Q: The target is the bacterial S4 domain protein YaaA, with this sequence: MKEKIFLTSEYMTLGQMLKEASIISSGGQAKWFLAENSVFVDGELENRRGRKLYSGMMIEIPSYGTYFIAKQASDAAE

The starting binder is a nanobody, with this sequence: QVQLVETGGGLVQAGGSLRLSCAASGNISSIYHMGWFRQAPGKQRELVAAITIRGRPVYADSVKGRFTISRDNTKGSVYLQMNSLKPEDTAVYYCAALQYYSDDSSELYWGRGTQVTVSS

The two are predicted to dock like this:
């Protein structure tokens, strides 16, 4: 399943993305989640909850889905 | 710093098996998640399998049920048992390891790769 996550600023952190996607309910849960689950940013292993995610990046989380980081609806027009 | 060395690749007939090993050296106590990736000629590198520091594995759909990843945290080693090999599995297989420092700091290390060739 693919899902778009829309930025409200230049970037969001991986921890913020996990919360925005409703995978976790608080920032404190991000450390636990990343220790228990493999996460891939543009195909590379990632475990930092502070990793900055910019428009155009793809986050894959096995068993949860694939998340595409986008500026609001402008990605669809381009 | 961490150095990774893969062994166990080679030529094998379709339906056969191989076991890849990856040995880490250097500061192995800070190694976190580990994995195996592969790259066939003319294609981008793709995930094969990864395993978390707590031992939870994940697999690419194309290898589920045929490949098994495991790790030995004491040695800083990760292994890939490859069964029921197909010609489509032919690629250079790379070991990868995350070295974790903090919420904002980690480093991903790659091995040199080992060739796996599956003949039909």

Where do they meet?

A: The site covers the end of a target helix, around Leu34 to Glu36, and loop residues including Asn37, Phe40 and the stretch from Glu44 to Arg51. The binder's CDR1 and CDR2 loops sit by the helix, its framework residues Phe37 and Leu47 cover target Phe40, and its CDR3 follows the longer stretch. Numbering is sequential along each chain.

Structures and outcomes alike are computed rather than measured, with each effect reflecting how a structure prediction model rates the interface.

Q: True or false: p.Asp103Val + p.Leu108Trp, both in CDR3, would boost the binder's affinity for the target.

A: False; predicted affinity drops sharply, and the starting design stays. Binder Asp103 has a salt bridge to target Arg49 and a backbone hydrogen bond with Gly50, while binder Leu108 rests against target Glu44. The mutant cannot be placed reliably. Valine cannot form that salt bridge and tryptophan adds bulk, so either could be responsible.

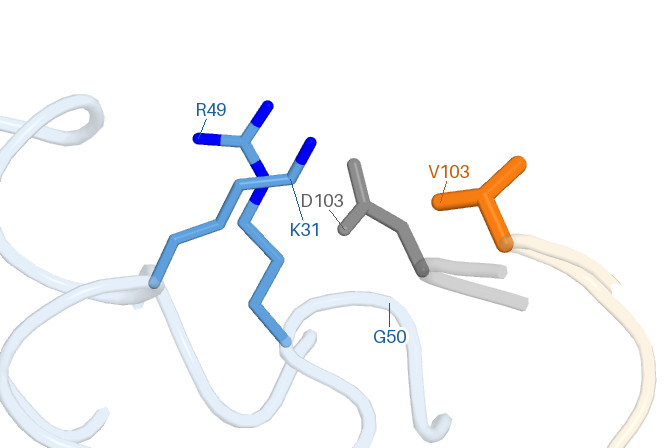
The p.Asp103Val mutation is laid onto the earlier pose near target Lys31, Arg49 and Gly50, with the old side chain gray, the new one orange and target residues blue. Only one of the repeated predictions is pictured each time, with dashes for its possible hydrogen bonds; the description keeps to bonds found in a majority of the models.

Q: Should p.Ser106Asn, in CDR3, be considered a gain-of-binding mutant?

A: Yes, it shows a large gain in predicted binding and becomes the best design so far. Serine hydrogen-bonds to target Asn47 and Arg48 and lies against Arg48. Asparagine keeps all this and adds a hydrogen bond to Glu46, probably because its amide reaches farther along this polar loop.

Elsewhere, binder His33 gains contacts with the target's Asn37 backbone, Ser38 and Leu45, while some others lapse, including that of binder Tyr32 with target Asn47.

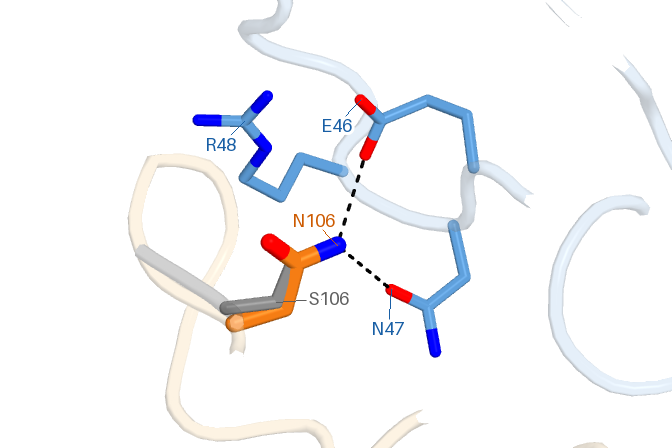
The p.Ser106Asn mutation is shown with target Glu46, Asn47 and Arg48.

Q: Is the interaction likely to be reinforced by adding p.Leu98Tyr + p.Asp104Lys in CDR3?

A: No, it is predicted to be badly undermined, and neither is kept. Binder Leu98 lies against target Leu45, Glu46 and Asn47, whereas binder Asp104 only grazes target Arg48 and Gly50. No dependable pose emerges for the mutant. Tyrosine may be too large, or lysine may be repelled by the arginine-rich target loop.

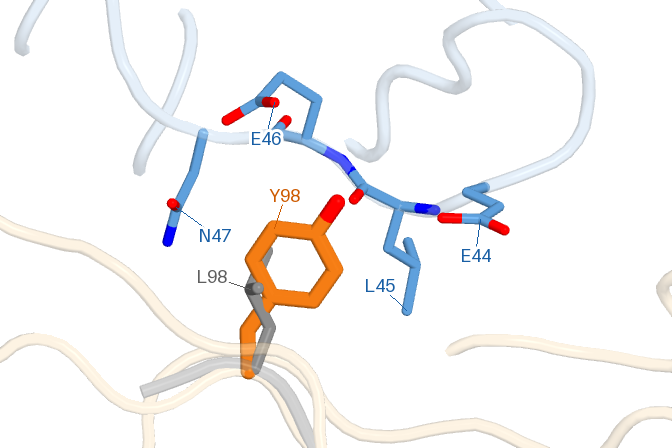
The p.Leu98Tyr mutation is laid onto the earlier pose beside target Glu44, Leu45, Glu46 and Asn47.

Q: True or false: p.Tyr32Trp + p.Tyr100Asn would boost affinity.

A: False; modelled affinity falls steeply, so the pair is dropped. Tyr32 in CDR1 leans on target Ala35, and Tyr100 in CDR3 on target Lys31 and Asn47. The mutant's contacts are uncertain. Enlarging one ring and removing the other could each spoil the fit beside the helix.

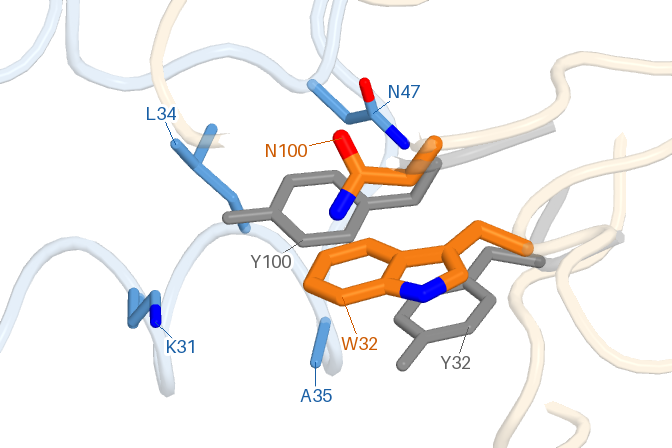
The mutations p.Tyr32Trp + p.Tyr100Asn appear with target Lys31, Leu34, Ala35 and Asn47.

Q: Does p.Ser105His, in CDR3, count as a gain-of-binding mutation?

A: No, it is about neutral for predicted binding, and serine stays. Both side chains merely brush target Arg48, so the ring seems to add little. A backbone hydrogen bond between binder Asp103 and target Arg49 disappears without evident cost.

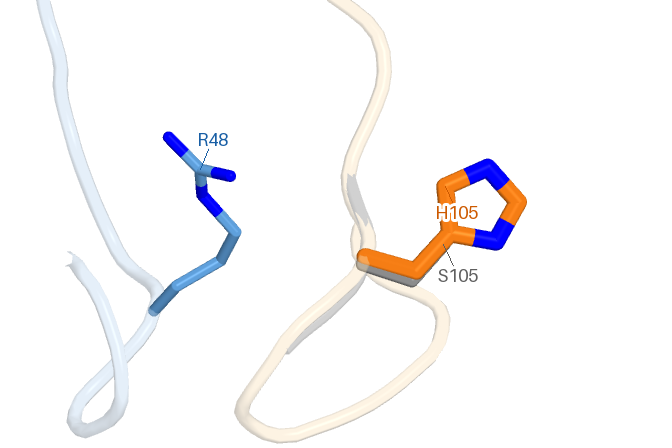
The p.Ser105His mutation is shown beside target Arg48.

Q: Is p.Ala50His, in CDR2, likely to reinforce the interaction?

A: No, the prediction is a much weaker interaction, and alanine stays. Its methyl group sits just within reach of target Ser38, Phe40 and Leu45. The mutant has no trustworthy placement, which may mean that the gap is too narrow for a ring.

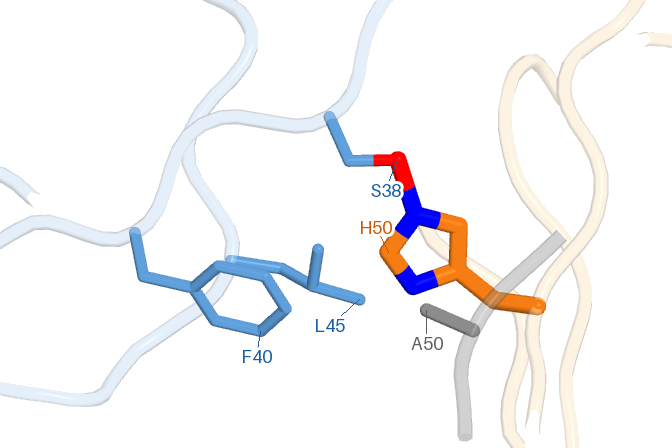
The p.Ala50His mutation appears with target Ser38, Phe40 and Leu45.

Q: True or false: p.Pro57Ala + p.Asp104Thr would raise affinity.

A: True, predicted affinity goes up, and both join Asn106 in the best design so far. Position 57 in CDR2 has no consistent target contact before or after, and threonine at 104 skims target Arg48 and Gly50 much as aspartate does. Binder Tyr32 loses touch with target Ala35 and binder Val58 with target Ser38, and binder Asp103 loses its backbone bond to target Arg49. The contacts do not explain the gain, and neither mutation can be credited alone.

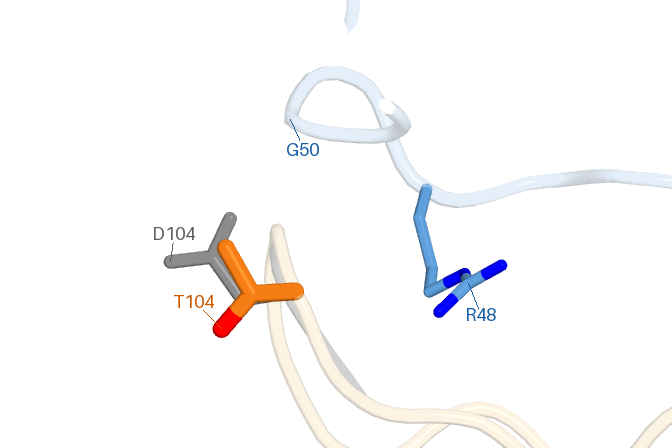
The p.Asp104Thr mutation is shown with target Arg48 and Gly50.

Q: Should p.Leu98His be considered a gain-of-binding mutant?

A: No, it loses much of its predicted binding and is set aside. Leucine's packing against target Leu45, Glu46 and Asn47 gives way to an unresolved pose. With no second mutation involved, this suggests that a flat, polar ring is a poor substitute for a branched hydrocarbon here.

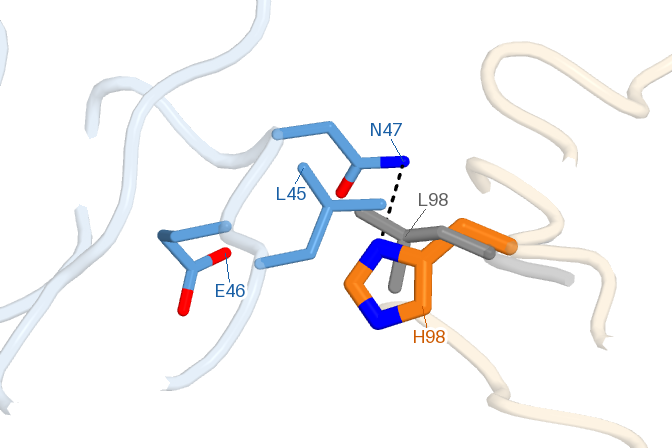
The p.Leu98His mutation appears beside target Leu45, Glu46 and Asn47.

Q: Is the interaction likely to be reinforced by p.Asp103Leu + p.Ser105Arg?

A: No, it is severely undermined in the model, and neither is kept. Leucine at 103 still lies against target Arg49 and makes backbone hydrogen bonds with Arg49 and Gly50, but the salt bridge is gone. Arginine at 105, like serine, hardly meets target Arg48. Binder Tyr32 regains target Ala35, while binder Val58 loses target Phe40. Removing a negative charge and adding a positive one near these target arginines plausibly hurts, though the two effects cannot be separated.

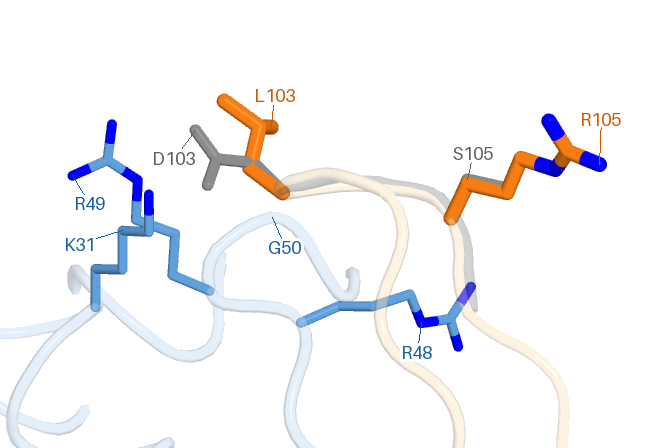
The mutations p.Asp103Leu + p.Ser105Arg are shown with target Lys31, Arg48, Arg49 and Gly50.

Q: True or false: p.Ile51Phe, in CDR2, would boost affinity.

A: False; computed affinity goes far down, and isoleucine stays. It makes only glancing contact with target Ser38, and the mutant has no reliable pose, so the contacts offer little explanation. The ring might disturb the nanobody's own packing beneath CDR2.

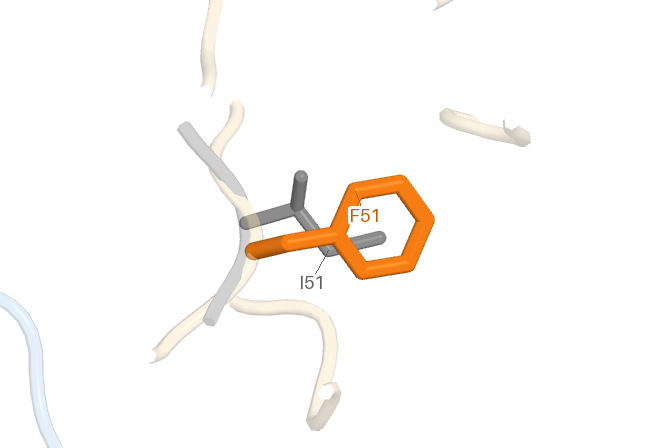
The p.Ile51Phe mutation is shown with no target residue close enough to draw.

Q: Would p.Ala50Tyr + p.Arg54His, both in CDR2, qualify as a gain-of-binding mutant?

A: No, a large loss of binding is predicted, and the pair is dropped. Binder Ala50 lightly meets target Ser38, Phe40 and Leu45, and binder Arg54 rests on target Glu36. Where the mutant sits is unclear. Crowding at 50 would fit the earlier histidine result, but losing a positive charge beside the glutamate could also matter.

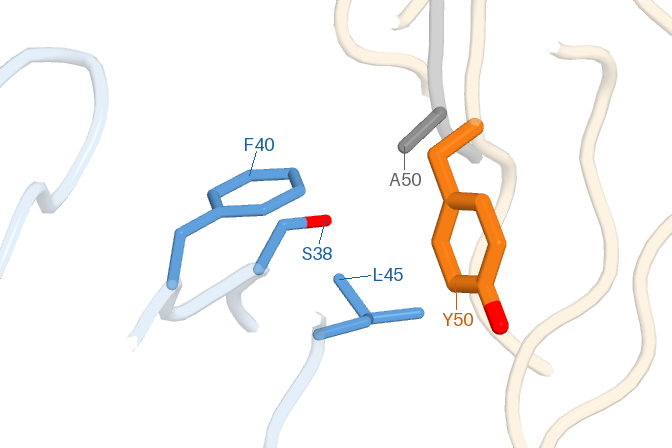
The p.Ala50Tyr mutation appears with target Ser38, Phe40 and Leu45.

Q: Is p.Thr52Leu likely to strengthen the interaction?

A: No, it is expected to weaken it greatly, so threonine stays. This CDR2 residue sits against target Asn37, just past the helix. With leucine, the model settles on no convincing arrangement, perhaps because a longer, nonpolar side chain fits poorly against that polar spot.

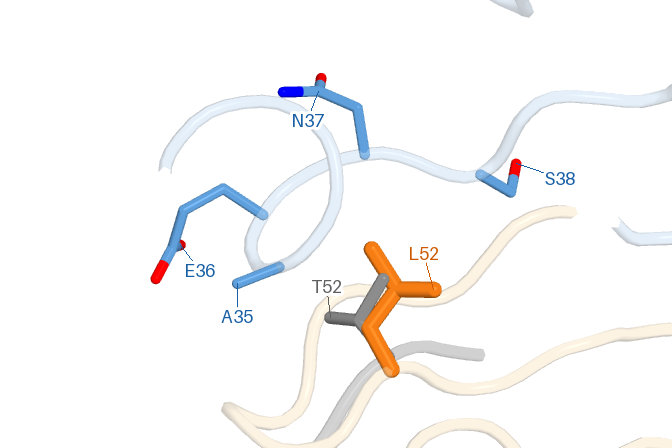
The p.Thr52Leu mutation is shown near target Ala35, Glu36, Asn37 and Ser38.

Q: True or false: p.His33Ile, in CDR1, would improve affinity.

A: False; predicted affinity falls a long way, and histidine stays. It hydrogen-bonds to the target backbone at Leu34 and Asn37 and touches Ala35 and Ser38. Isoleucine contacts only target Leu45, and binder Val58 loses target Phe40. A hydrocarbon side chain cannot make those hydrogen bonds, and its packing apparently does not compensate.

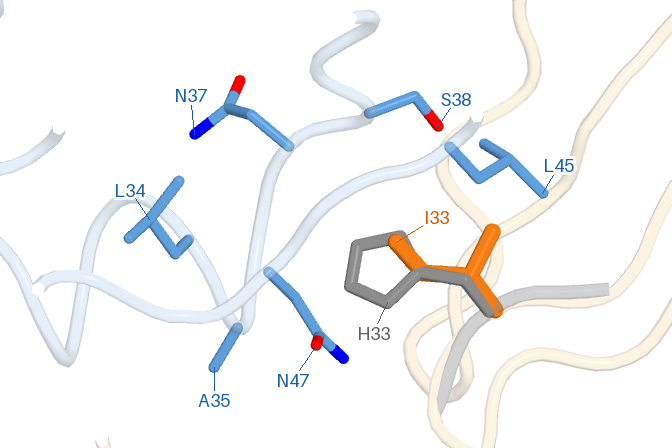
The p.His33Ile mutation appears among target Leu34, Ala35, Asn37, Ser38, Leu45 and Asn47.

Q: Should p.Leu98Phe be considered a gain-of-binding mutant?

A: No, it loses heavily in modelled binding, and leucine remains against target Leu45, Glu46 and Asn47. The mutant cannot be positioned with confidence. Since phenylalanine is also hydrophobic, shape seems to matter here: every mutant with a ring at 98 fares poorly, whatever its polarity.

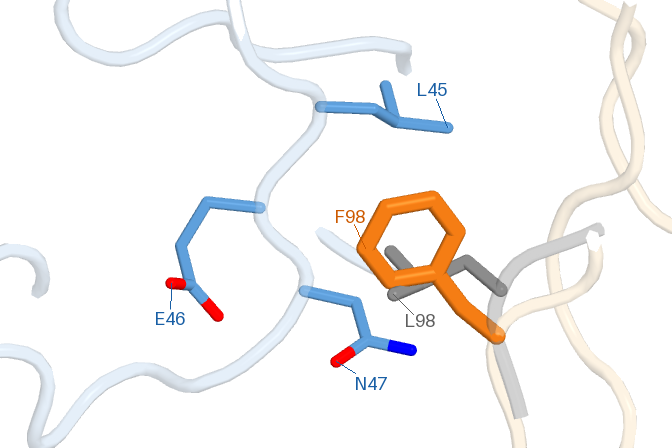
The p.Leu98Phe mutation is shown with target Leu45, Glu46 and Asn47.

Q: Is the interaction likely to be reinforced by p.Arg56Leu, in CDR2?

A: No, it is predicted to be undermined, so arginine stays. Arginine hydrogen-bonds to target Asn37, whereas leucine simply rests against it. The target's amide appears better served by a polar partner.

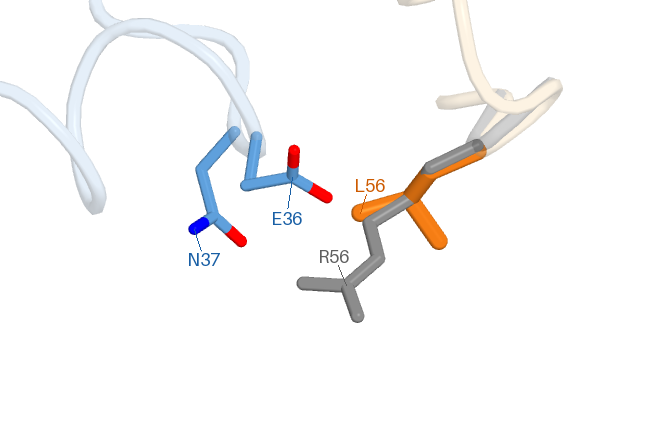
The p.Arg56Leu mutation appears beside target Glu36 and Asn37.

Q: True or false: p.Ala50Met would boost affinity.

A: False; expected affinity drops substantially, and alanine stays. Methionine makes fuller contact with target Ser38 and Leu45, but the binder's His33, Phe37 and Val58 lose their contacts with target Ser38, Leu45 and Phe40, respectively. It may wedge the surfaces apart, consistent with the other large replacements at 50.

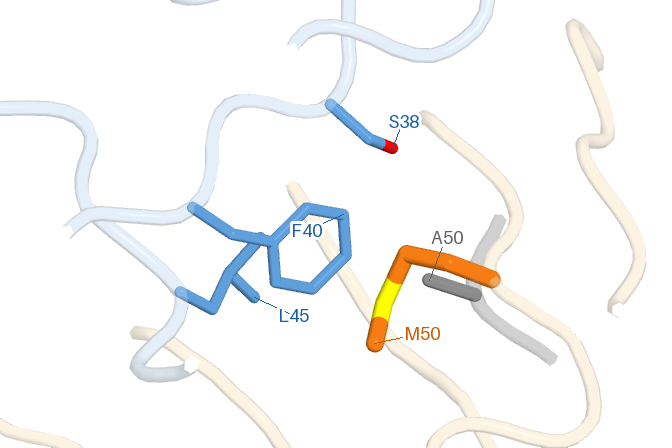
The p.Ala50Met mutation is shown with target Ser38, Phe40 and Leu45.

Q: Does p.Tyr32Gln count as a gain-of-binding mutation?

A: Yes, it gains predicted binding and gives the new best design so far. By this stage, the CDR1 tyrosine has no persistent target contact. Glutamine lies against target Ala35 and hydrogen-bonds to Asn47. Its flexible amide seems to bring enough to outweigh binder His33 losing its hydrogen bond to the target's Asn37 backbone and its contact with Ser38.

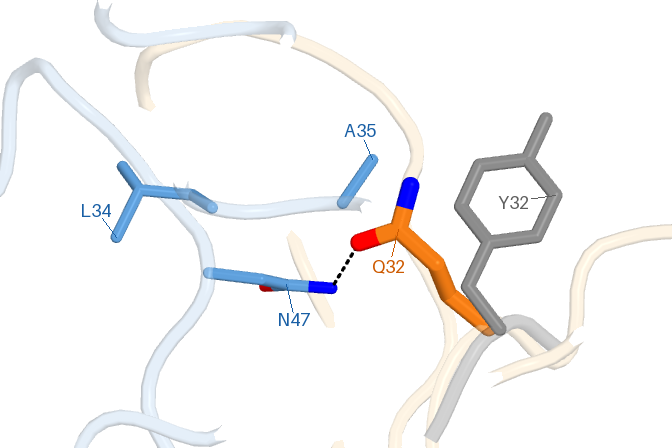
The p.Tyr32Gln mutation appears with target Leu34, Ala35 and Asn47.

Q: Which design is the best overall?

A: It carries p.Tyr32Gln + p.Pro57Ala + p.Asp104Thr + p.Ser106Asn. Its interface is modelled with confidence, and its predicted binding is far better than the starting design's.

Its sequence is: QVQLVETGGGLVQAGGSLRLSCAASGNISSIQHMGWFRQAPGKQRELVAAITIRGRAVYADSVKGRFTISRDNTKGSVYLQMNSLKPEDTAVYYCAALQYYSDTSNELYWGRGTQVTVSS

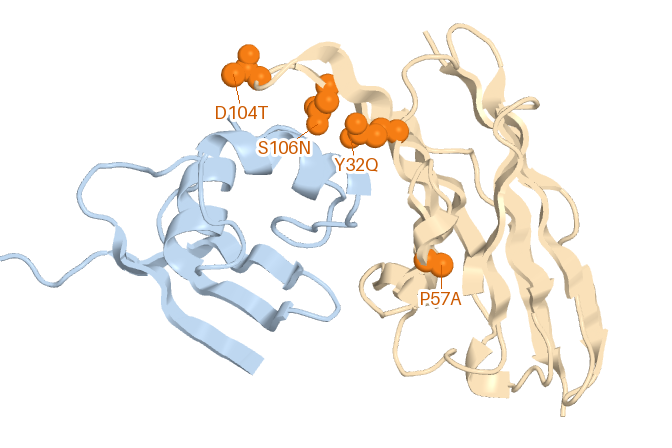
The whole final complex shows the target in pale blue, the binder in pale orange and side chains that differ from the start as orange spheres.

Q: What does this target want from a binder?

A: The predictions favor a snug hydrophobic center with polar contacts around it. At the center, binder Phe37 and Leu47 cover the target's Phe40 and Leu45 patch, though neither is varied here. Beside them, the binder does best with leucine at 98 and a small alanine at 50.

Near the target helix, the favored binder residues can form hydrogen bonds: Gln32 to target Asn47, His33 to the target's Leu34 backbone, and Arg56 to target Asn37. The binder's compact Thr52 fits alongside, and its Arg54 pairs with target Glu36. In CDR3, Asn106 brings the largest predicted gain, bonding to target Glu46, Asn47 and Arg48, while binder Asp103 pairs with target Arg49 and binder Tyr100 rests on target Lys31 and Asn47. The binder's Ala57 and Thr104 are supported only as a pair.

The predictions disfavor bulk at binder position 50, rings at 98, phenylalanine at 51, and the hydrophobic replacements tried at 33, 52 and 56. Removing the acid at 103 or adding positive charge next to it also looks risky, although that evidence comes only from double mutants.